Substitutions in a nanobody designed against a bacterial response regulator

The target was a response regulator from Alphaproteobacteria, or possibly one domain of it. The site comprised target loops around F8, D54, P80 to T82, H102 and S126 to P128, along with the strand residue A83 and helical surfaces around L125 and I144.

Target sequence: MRAAGPHFDILVVEDEALLVMDLEAMLEDEGHRLVGEAMSLSEVESLSLDTPPDIAFVDIQLADDSSGLDVCRLIKDRWPSTAVVFLTANPKMIPEDFLGAHGVIPKPFSRSGLLSAMRFIQQGLSDPPPRQDRPQSFIPAPAIDRAWARG

Starting nanobody (VHH) sequence: QVQLVESGGGSVQAGGSLRLSCAASGRTFILAGMAWFRQAPGKERENVAVILLRSGRTYYAESVKGRFTISRDNAKNTVYLQMNSLKPEDTAVYYCAALRLGFPDPSDERIYLYWGQGTQVTVSS

In silico complex, binder last:
Amino acid sequence: MRAAGPHFDILVVEDEALLVMDLEAMLEDEGHRLVGEAMSLSEVESLSLDTPPDIAFVDIQLADDSSGLDVCRLIKDRWPSTAVVFLTANPKMIPEDFLGAHGVIPKPFSRSGLLSAMRFIQQGLSDPPPRQDRPQSFIPAPAIDRAWARG
Amino acid sequence: QVQLVESGGGSVQAGGSLRLSCAASGRTFILAGMAWFRQAPGKERENVAVILLRSGRTYYAESVKGRFTISRDNAKNTVYLQMNSLKPEDTAVYYCAALRLGFPDPSDERIYLYWGQGTQVTVSS
């Protein structure tokens, strides 16, 4: 039985099909729902979703020379209420302000790393501050680090 | 999914007080926060106050700090705005809004998915 409380509708922007399948399985096991997927900026532009997703996971290096940084800009313009979390092997490519994204999950990550990051993010988005220590698998944007500080 | 209804607006002399209420109905358990915005004639809509529904943490615009207090009654799914020491500059339509997810800058109206129809507050000098 799934725990009561808010679960997320999730968009995944990632060009590695096997990783998308793994993400879907892991996220749905936690009660979240994958409501869309895209492999490039143009595919995000073409998405037709009834409501904004709650969270978008966005890889920085995508198909067709697309950049996840540009995807983040598009998402923030189109769906300002959507939280963006980057997935990347190279988090240093992310500007200091994260383009308004909440943070990054560095690649590679384990199943337990992804799920602990999701639990932390879920708490922060629904009921800040998160009640657990920040997992090593999640690096918050500076603004989020300040906003989710236990004080 | 969520409906918001404001009440408590009206006219008052400068220096007076008003209390606005916003009742939420529907799937209110999905909400992280509620807020008041206001729009004066000819001006852009601006955030007045925000409350996070679970923690009770609050945020206020500088122009209303010390005069306005946002509060909640989670049992009634209702948020209040107590407005004291009112000024003619506070004259506006006041809107209740609700957000699904918390963001670092809760003053950005674009992150709010649910909106009430607004209630007029008029402060005469």

Numbering runs sequentially along each chain and follows no antibody scheme. The starting binder engaged the target mainly through CDR3 residues R100 to P104, R110 and L113, supported by A32 in CDR1 and R54 in CDR2. All structures and outcomes were computed predictions and may not match real binding. Each mutant was made from, and compared with, the best design so far, called the current lead.

1. R100->N and F103->N altered CDR3. Binder R100 had formed a salt bridge with target D54 and a hydrogen bond to the H7 backbone, while F103 lay against target S81, A83 and H102. In this mutant, the binder's predicted hold was far weaker. No reliable binding arrangement emerged, perhaps because short, neutral asparagines could replace neither the charge nor the aromatic surface.

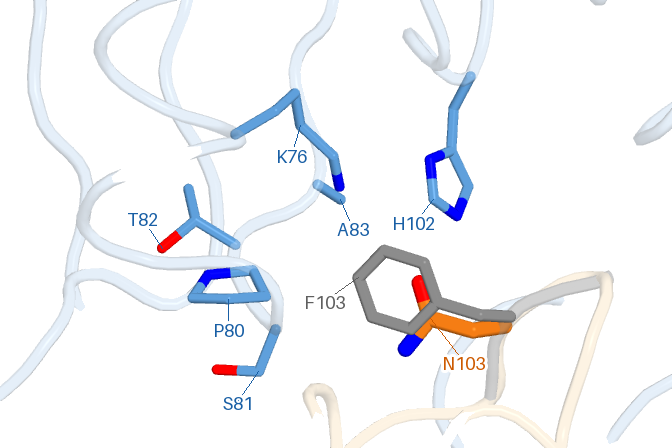
F103->N near target S81, A83 and H102, with the old side chain gray, the new one orange and target residues blue. In every panel, a dashed line is a polar contact in that particular model; the text goes by what most predictions agree on, which may be fewer bonds.

2. L52->F in CDR2 accompanied G102->Y in CDR3. L52 had grazed target P128, and G102 had made backbone hydrogen bonds to target H102 and L125. Taken together, the substitutions were predicted to favor binding greatly, and this mutant became the current lead. Y102 kept the L125 bond and rested against target L125 and P128, while binder L113 reached target P52. F52 made no consistent contact, so the gain probably came from tyrosine covering nonpolar surface that glycine had left bare.

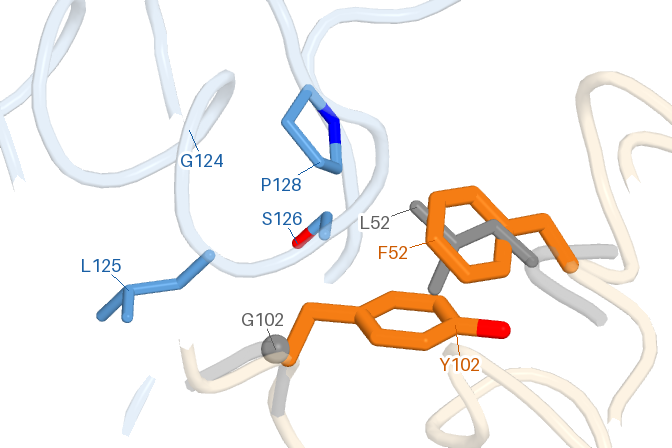
G102->Y and L52->F with target G124, L125, S126 and P128.

3. L101->V shortened a CDR3 side chain that had touched target F8, D54 and L125. Its effect was to strengthen modelled binding, and it was carried forward. Valine kept the hydrophobic contacts with F8 and L125 but withdrew from D54, possibly leaving that charged group more room to pair with binder R100.

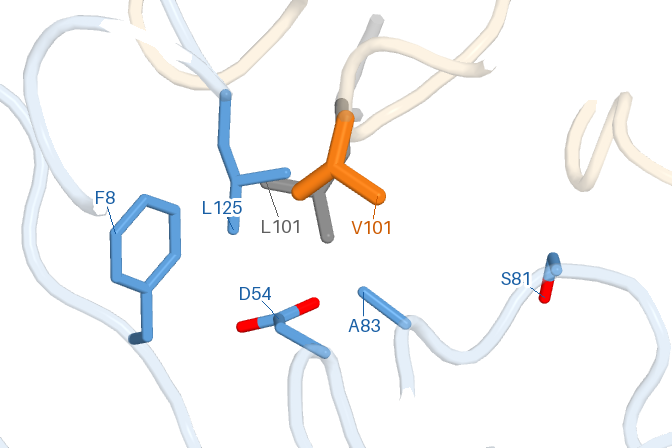
L101->V among target F8, D54 and L125.

4. R100->S was combined with Y102->G. In the current lead, R100 contacted target H7, F8 and D54, and Y102 now spanned target L125, P128, I144, A147 and W148. The mutant's computed hold was much weaker. Serine hydrogen-bonded to D54 without a salt bridge, glycine kept only the backbone bonds to target H102 and L125, and binder V101 lost F8. Hydrogen bonds apparently could not make up for the combined loss of charge and packing.

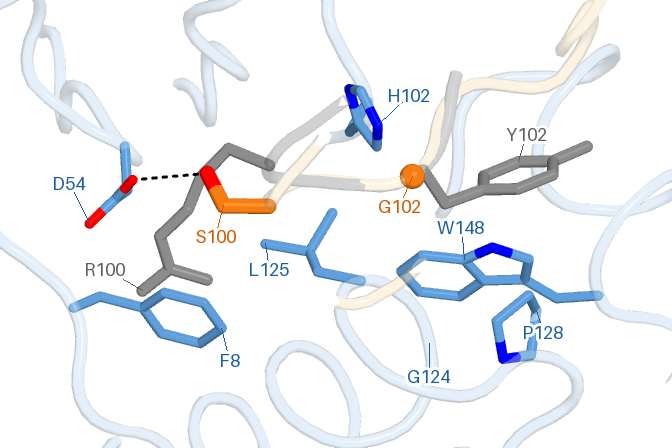
Y102->G and R100->S with target F8, D54, L125, P128 and W148.

5. F103->L and L113->E replaced the ring lying against target S81, T82, A83 and H102 and the leucine touching target P52. As a pair, they were predicted to disfavor binding heavily. The binder could not be placed with confidence. Leucine may have fitted poorly where a flat ring had been, and charged glutamate may have been ill suited to a nonpolar proline.

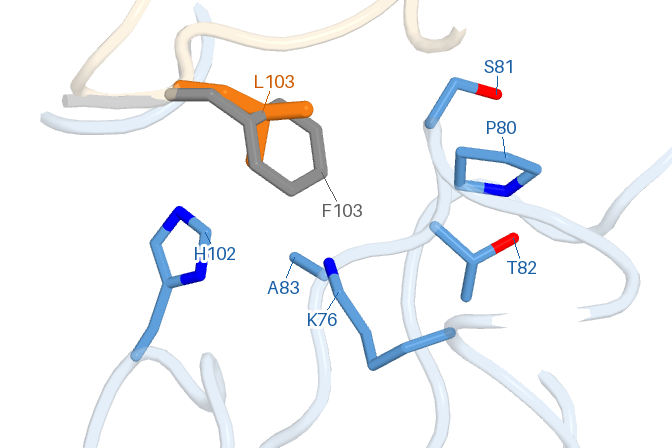
F103->L beside target S81, T82, A83 and H102.

6. S55->T changed a CDR2 residue skimming target D127 and P128, and P104->F changed one seated against target A143 and I144. The effect was to weaken predicted binding sharply. T55 stayed peripheral, whereas F104 exchanged I144 for target A147, and binder R100 and F103 lost target F8 and T82, respectively. Replacing compact, rigid proline probably disturbed the CDR3 loop.

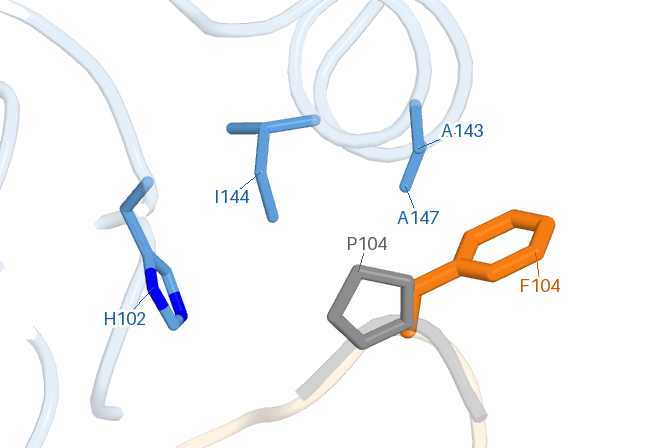
P104->F near target A143, I144 and A147.

7. R54->P was paired with F103->G. Binder R54 had hydrogen-bonded to the target S126 backbone and touched D127, while F103 covered the patch around target S81. This mutant's modelled hold was weaker. Proline lost the S126 bond, glycine made little contact, and binder Y102 left target I144 and A147. New hydrogen bonds from binder S55 and R57 to target D127 and P128 may have softened the loss.

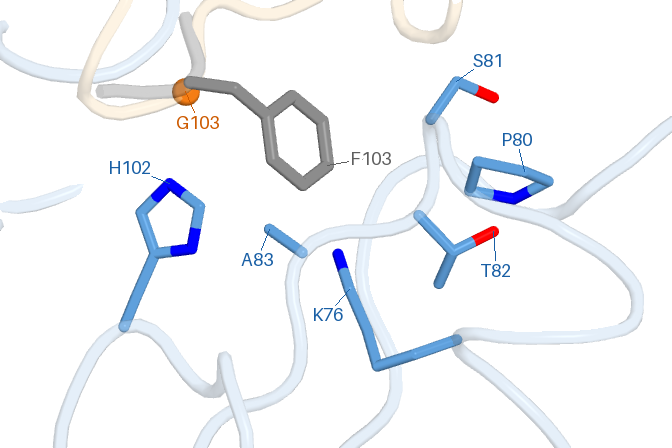
F103->G with target S81, T82, A83 and H102.

8. F103->P removed the same ring, and I111->N changed a CDR3 residue that brushed target P80 and S81. Together they appeared to disfavor computed binding strongly. N111 remained marginal, P103 scarcely reached target H102, and binder Y102 and P104 lost target I144 and A143, respectively. Proline likely left the patch uncovered and shifted its neighbors.

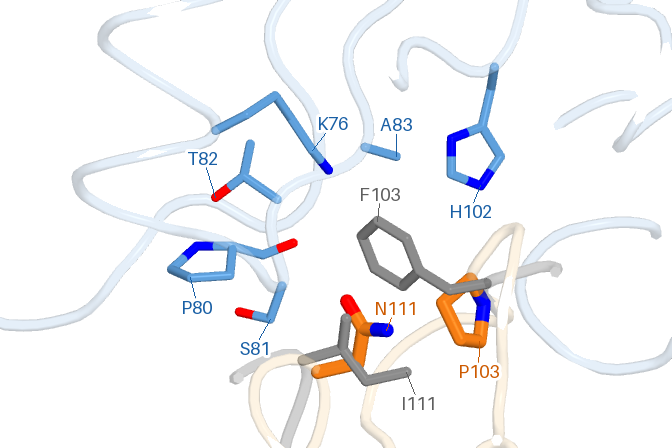
F103->P and I111->N near target P80, S81 and H102.

9. F29->Y added a hydroxyl to a CDR1 ring with no persistent target contact. It left predicted binding about as it was and was not retained. Tyrosine only grazed target P6, suggesting that it lay too far out for the hydroxyl to matter.

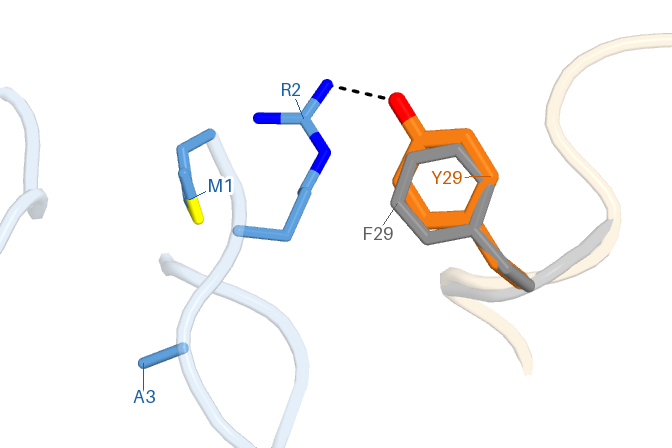
F29->Y with target M1, R2 and A3.

10. R57->Y altered a CDR2 residue at the edge of target P128 and P129, while Y102->R replaced the ring between target L125 and W148. The mutant's expected hold was far weaker. Both new residues reached target G151, and R102 preserved the backbone bonds, but of the ring's packing partners only L125 remained. Arginine probably suited this nonpolar surface poorly, particularly with the like charge of target R150 nearby.

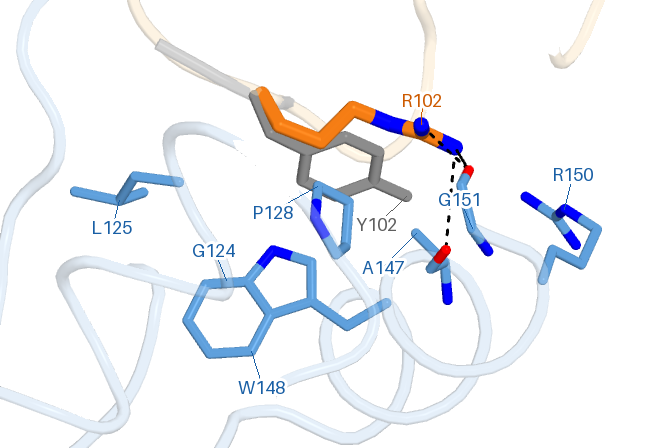
Y102->R among target L125, W148, R150 and G151.

11. R54->N and R110->K replaced two binder arginines. The first had contacted target S126 and D127, and the second had touched target P80 and hydrogen-bonded to the K76 backbone. Jointly they appeared roughly neutral for predicted binding, and the current lead stood. Asparagine reproduced the S126 bond and D127 contact, and lysine kept P80 without the K76 bond, so neither position seemed to require arginine.

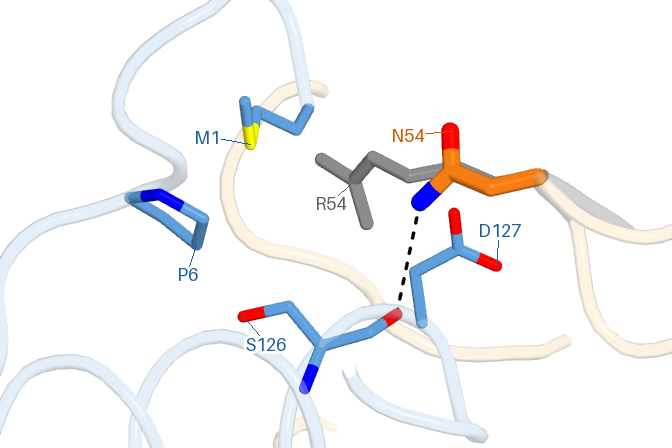
R54->N beside target P6, S126 and D127.

12. F103->Y and P104->L changed adjacent residues that had rested on the target's S81 patch and its A143 and I144. They weakened modelled binding greatly. Tyrosine hydrogen-bonded to the backbone of target P80, S81 and T82 but stopped packing against T82 and A83, and leucine retained only A143. The new bonds may not have repaid the cost of burying a hydroxyl and loosening the loop.

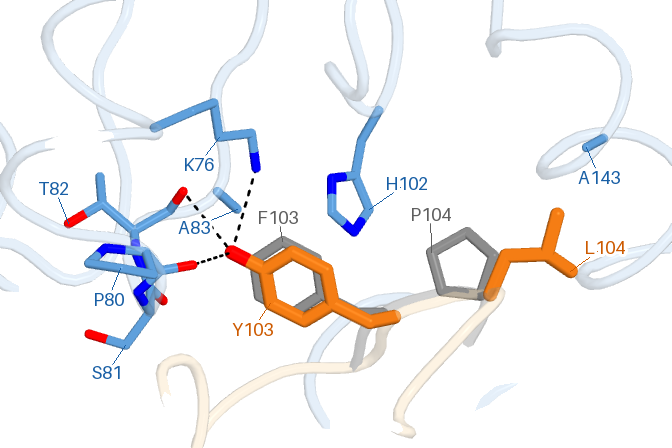
F103->Y and P104->L with target P80, S81, T82 and A143.

13. F52->L restored the original CDR2 residue, and P106->L altered CDR3. Neither outgoing residue had touched the target consistently. In this mutant the predicted hold was stronger, and it became the current lead. L52 settled against target P128, while L106 made no lasting contact. Leucine may have fitted better at position 52, but the contacts did not reveal any contribution from position 106.

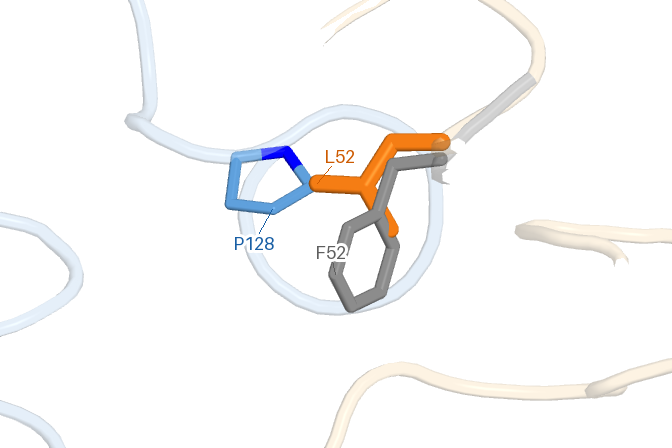
F52->L next to target P128.

14. Y102->F removed the hydroxyl from the ring contacting target L125, P128, I144, A147 and W148. Taken on its own, it appeared about neutral for computed binding, so tyrosine stayed. Phenylalanine kept all these contacts and the backbone bonds, implying that the ring mattered more than the hydroxyl.

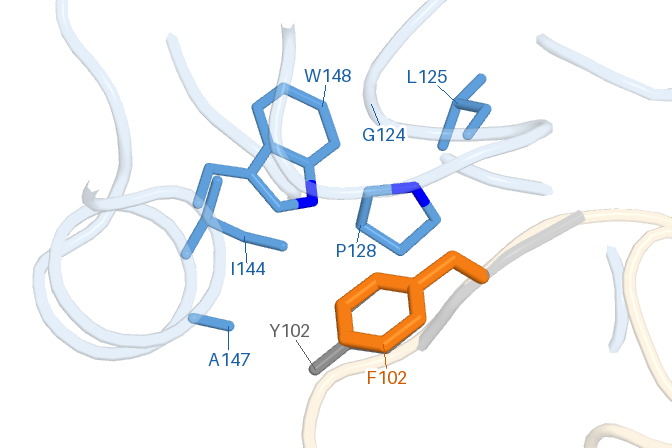
Y102->F among target L125, P128, I144, A147 and W148.

15. A32->G removed a methyl group touching target S126, and F103->W enlarged the ring on the target's S81 patch. The result was a large weakening of predicted binding. Glycine lost its contact. Tryptophan kept the patch and reached target K76, but binder Y102 lost its bond to target H102 and its packing with I144 and A147. The larger ring may have displaced its neighbor.

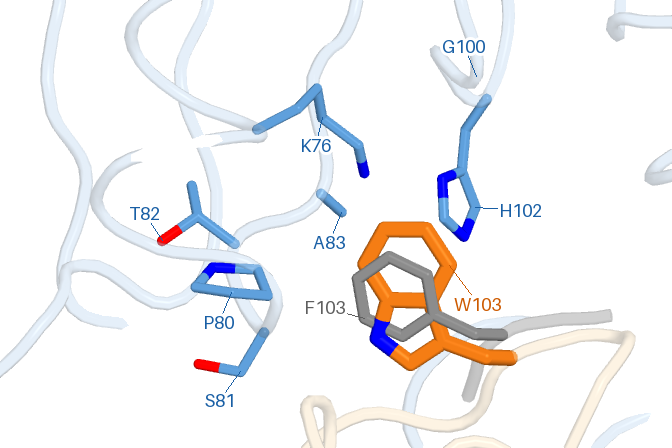
F103->W near target K76, S81, A83 and H102.

16. F29->S and L52->P replaced residues that had, respectively, brushed target P6 and leaned on target P128. The mutant's computed hold was weaker. S29 remained marginal, P52 lost P128, and binder R54 let go of target S126, although S55 gained hydrogen bonds to target D127. Proline plausibly reshaped CDR2.

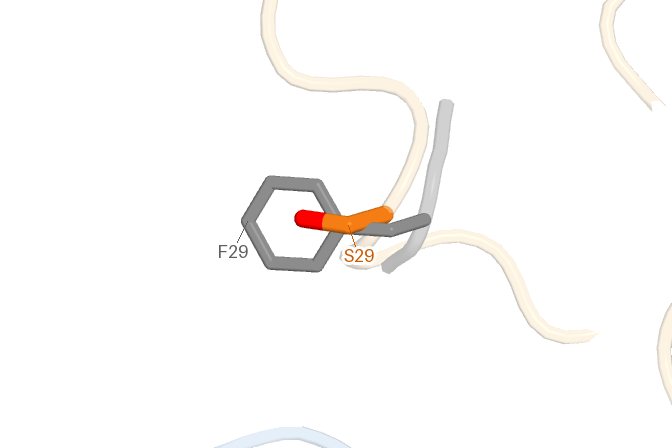
F29->S, with no target residue close enough to be drawn.

17. R100->W and V101->Y put aromatics where arginine had paired with target D54 and valine had nestled against target F8 and L125. In combination, they were predicted to disfavor binding severely. No dependable complex was obtained, so crowding and loss of the salt bridge remained only plausible explanations.

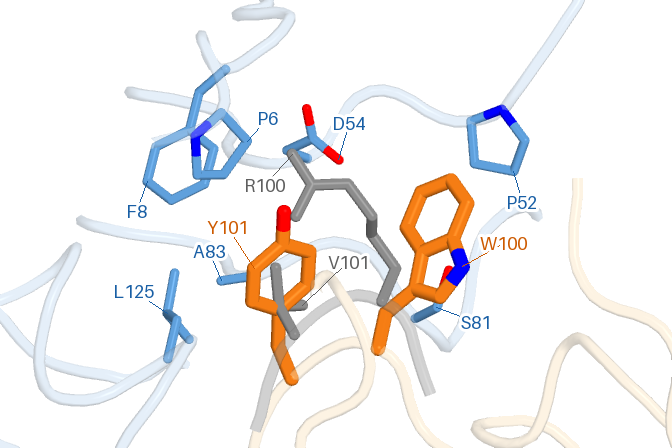
R100->W and V101->Y with target F8, D54 and L125.

The best design was mutant 13, which differed from the start by L101->V, G102->Y and P106->L. It was predicted to bind far better than the starting nanobody, with a confidently modelled interface.

Final sequence: QVQLVESGGGSVQAGGSLRLSCAASGRTFILAGMAWFRQAPGKERENVAVILLRSGRTYYAESVKGRFTISRDNAKNTVYLQMNSLKPEDTAVYYCAALRVYFPDLSDERIYLYWGQGTQVTVSS

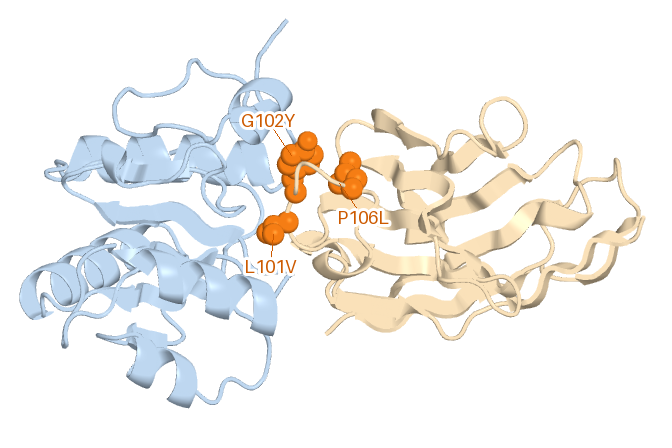
The final complex, with the target pale blue, the binder pale orange and side chains differing from the start as orange spheres.

Against this target, the predictions favored an interface carried by binder positions 100 to 104. They preferred arginine at 100 to pair with target D54, compact hydrophobic valine at 101 against target F8 and L125, and tyrosine or phenylalanine at 102 to cover target L125, P128, I144, A147 and W148. Phenylalanine at 103 suited target S81 to A83 and H102, and proline at 104 suited target A143 and I144. Every mutant altering 100, 103 or 104 fared worse, although each carried two substitutions, so the individual costs were not isolated. Binder A32 and L52 supplied small supporting contacts, while tyrosine at 29, asparagine at 54 and lysine at 110 were tolerated.

The predictions disfavored designs that removed the charge at 100, placed bulky rings at both 100 and 101, put glycine or arginine at 102, changed the size or polarity of 103, enlarged 104, or introduced proline at 52 or 54. Extra hydrogen bonds did not rescue predicted binding when the packing of CDR3 was lost.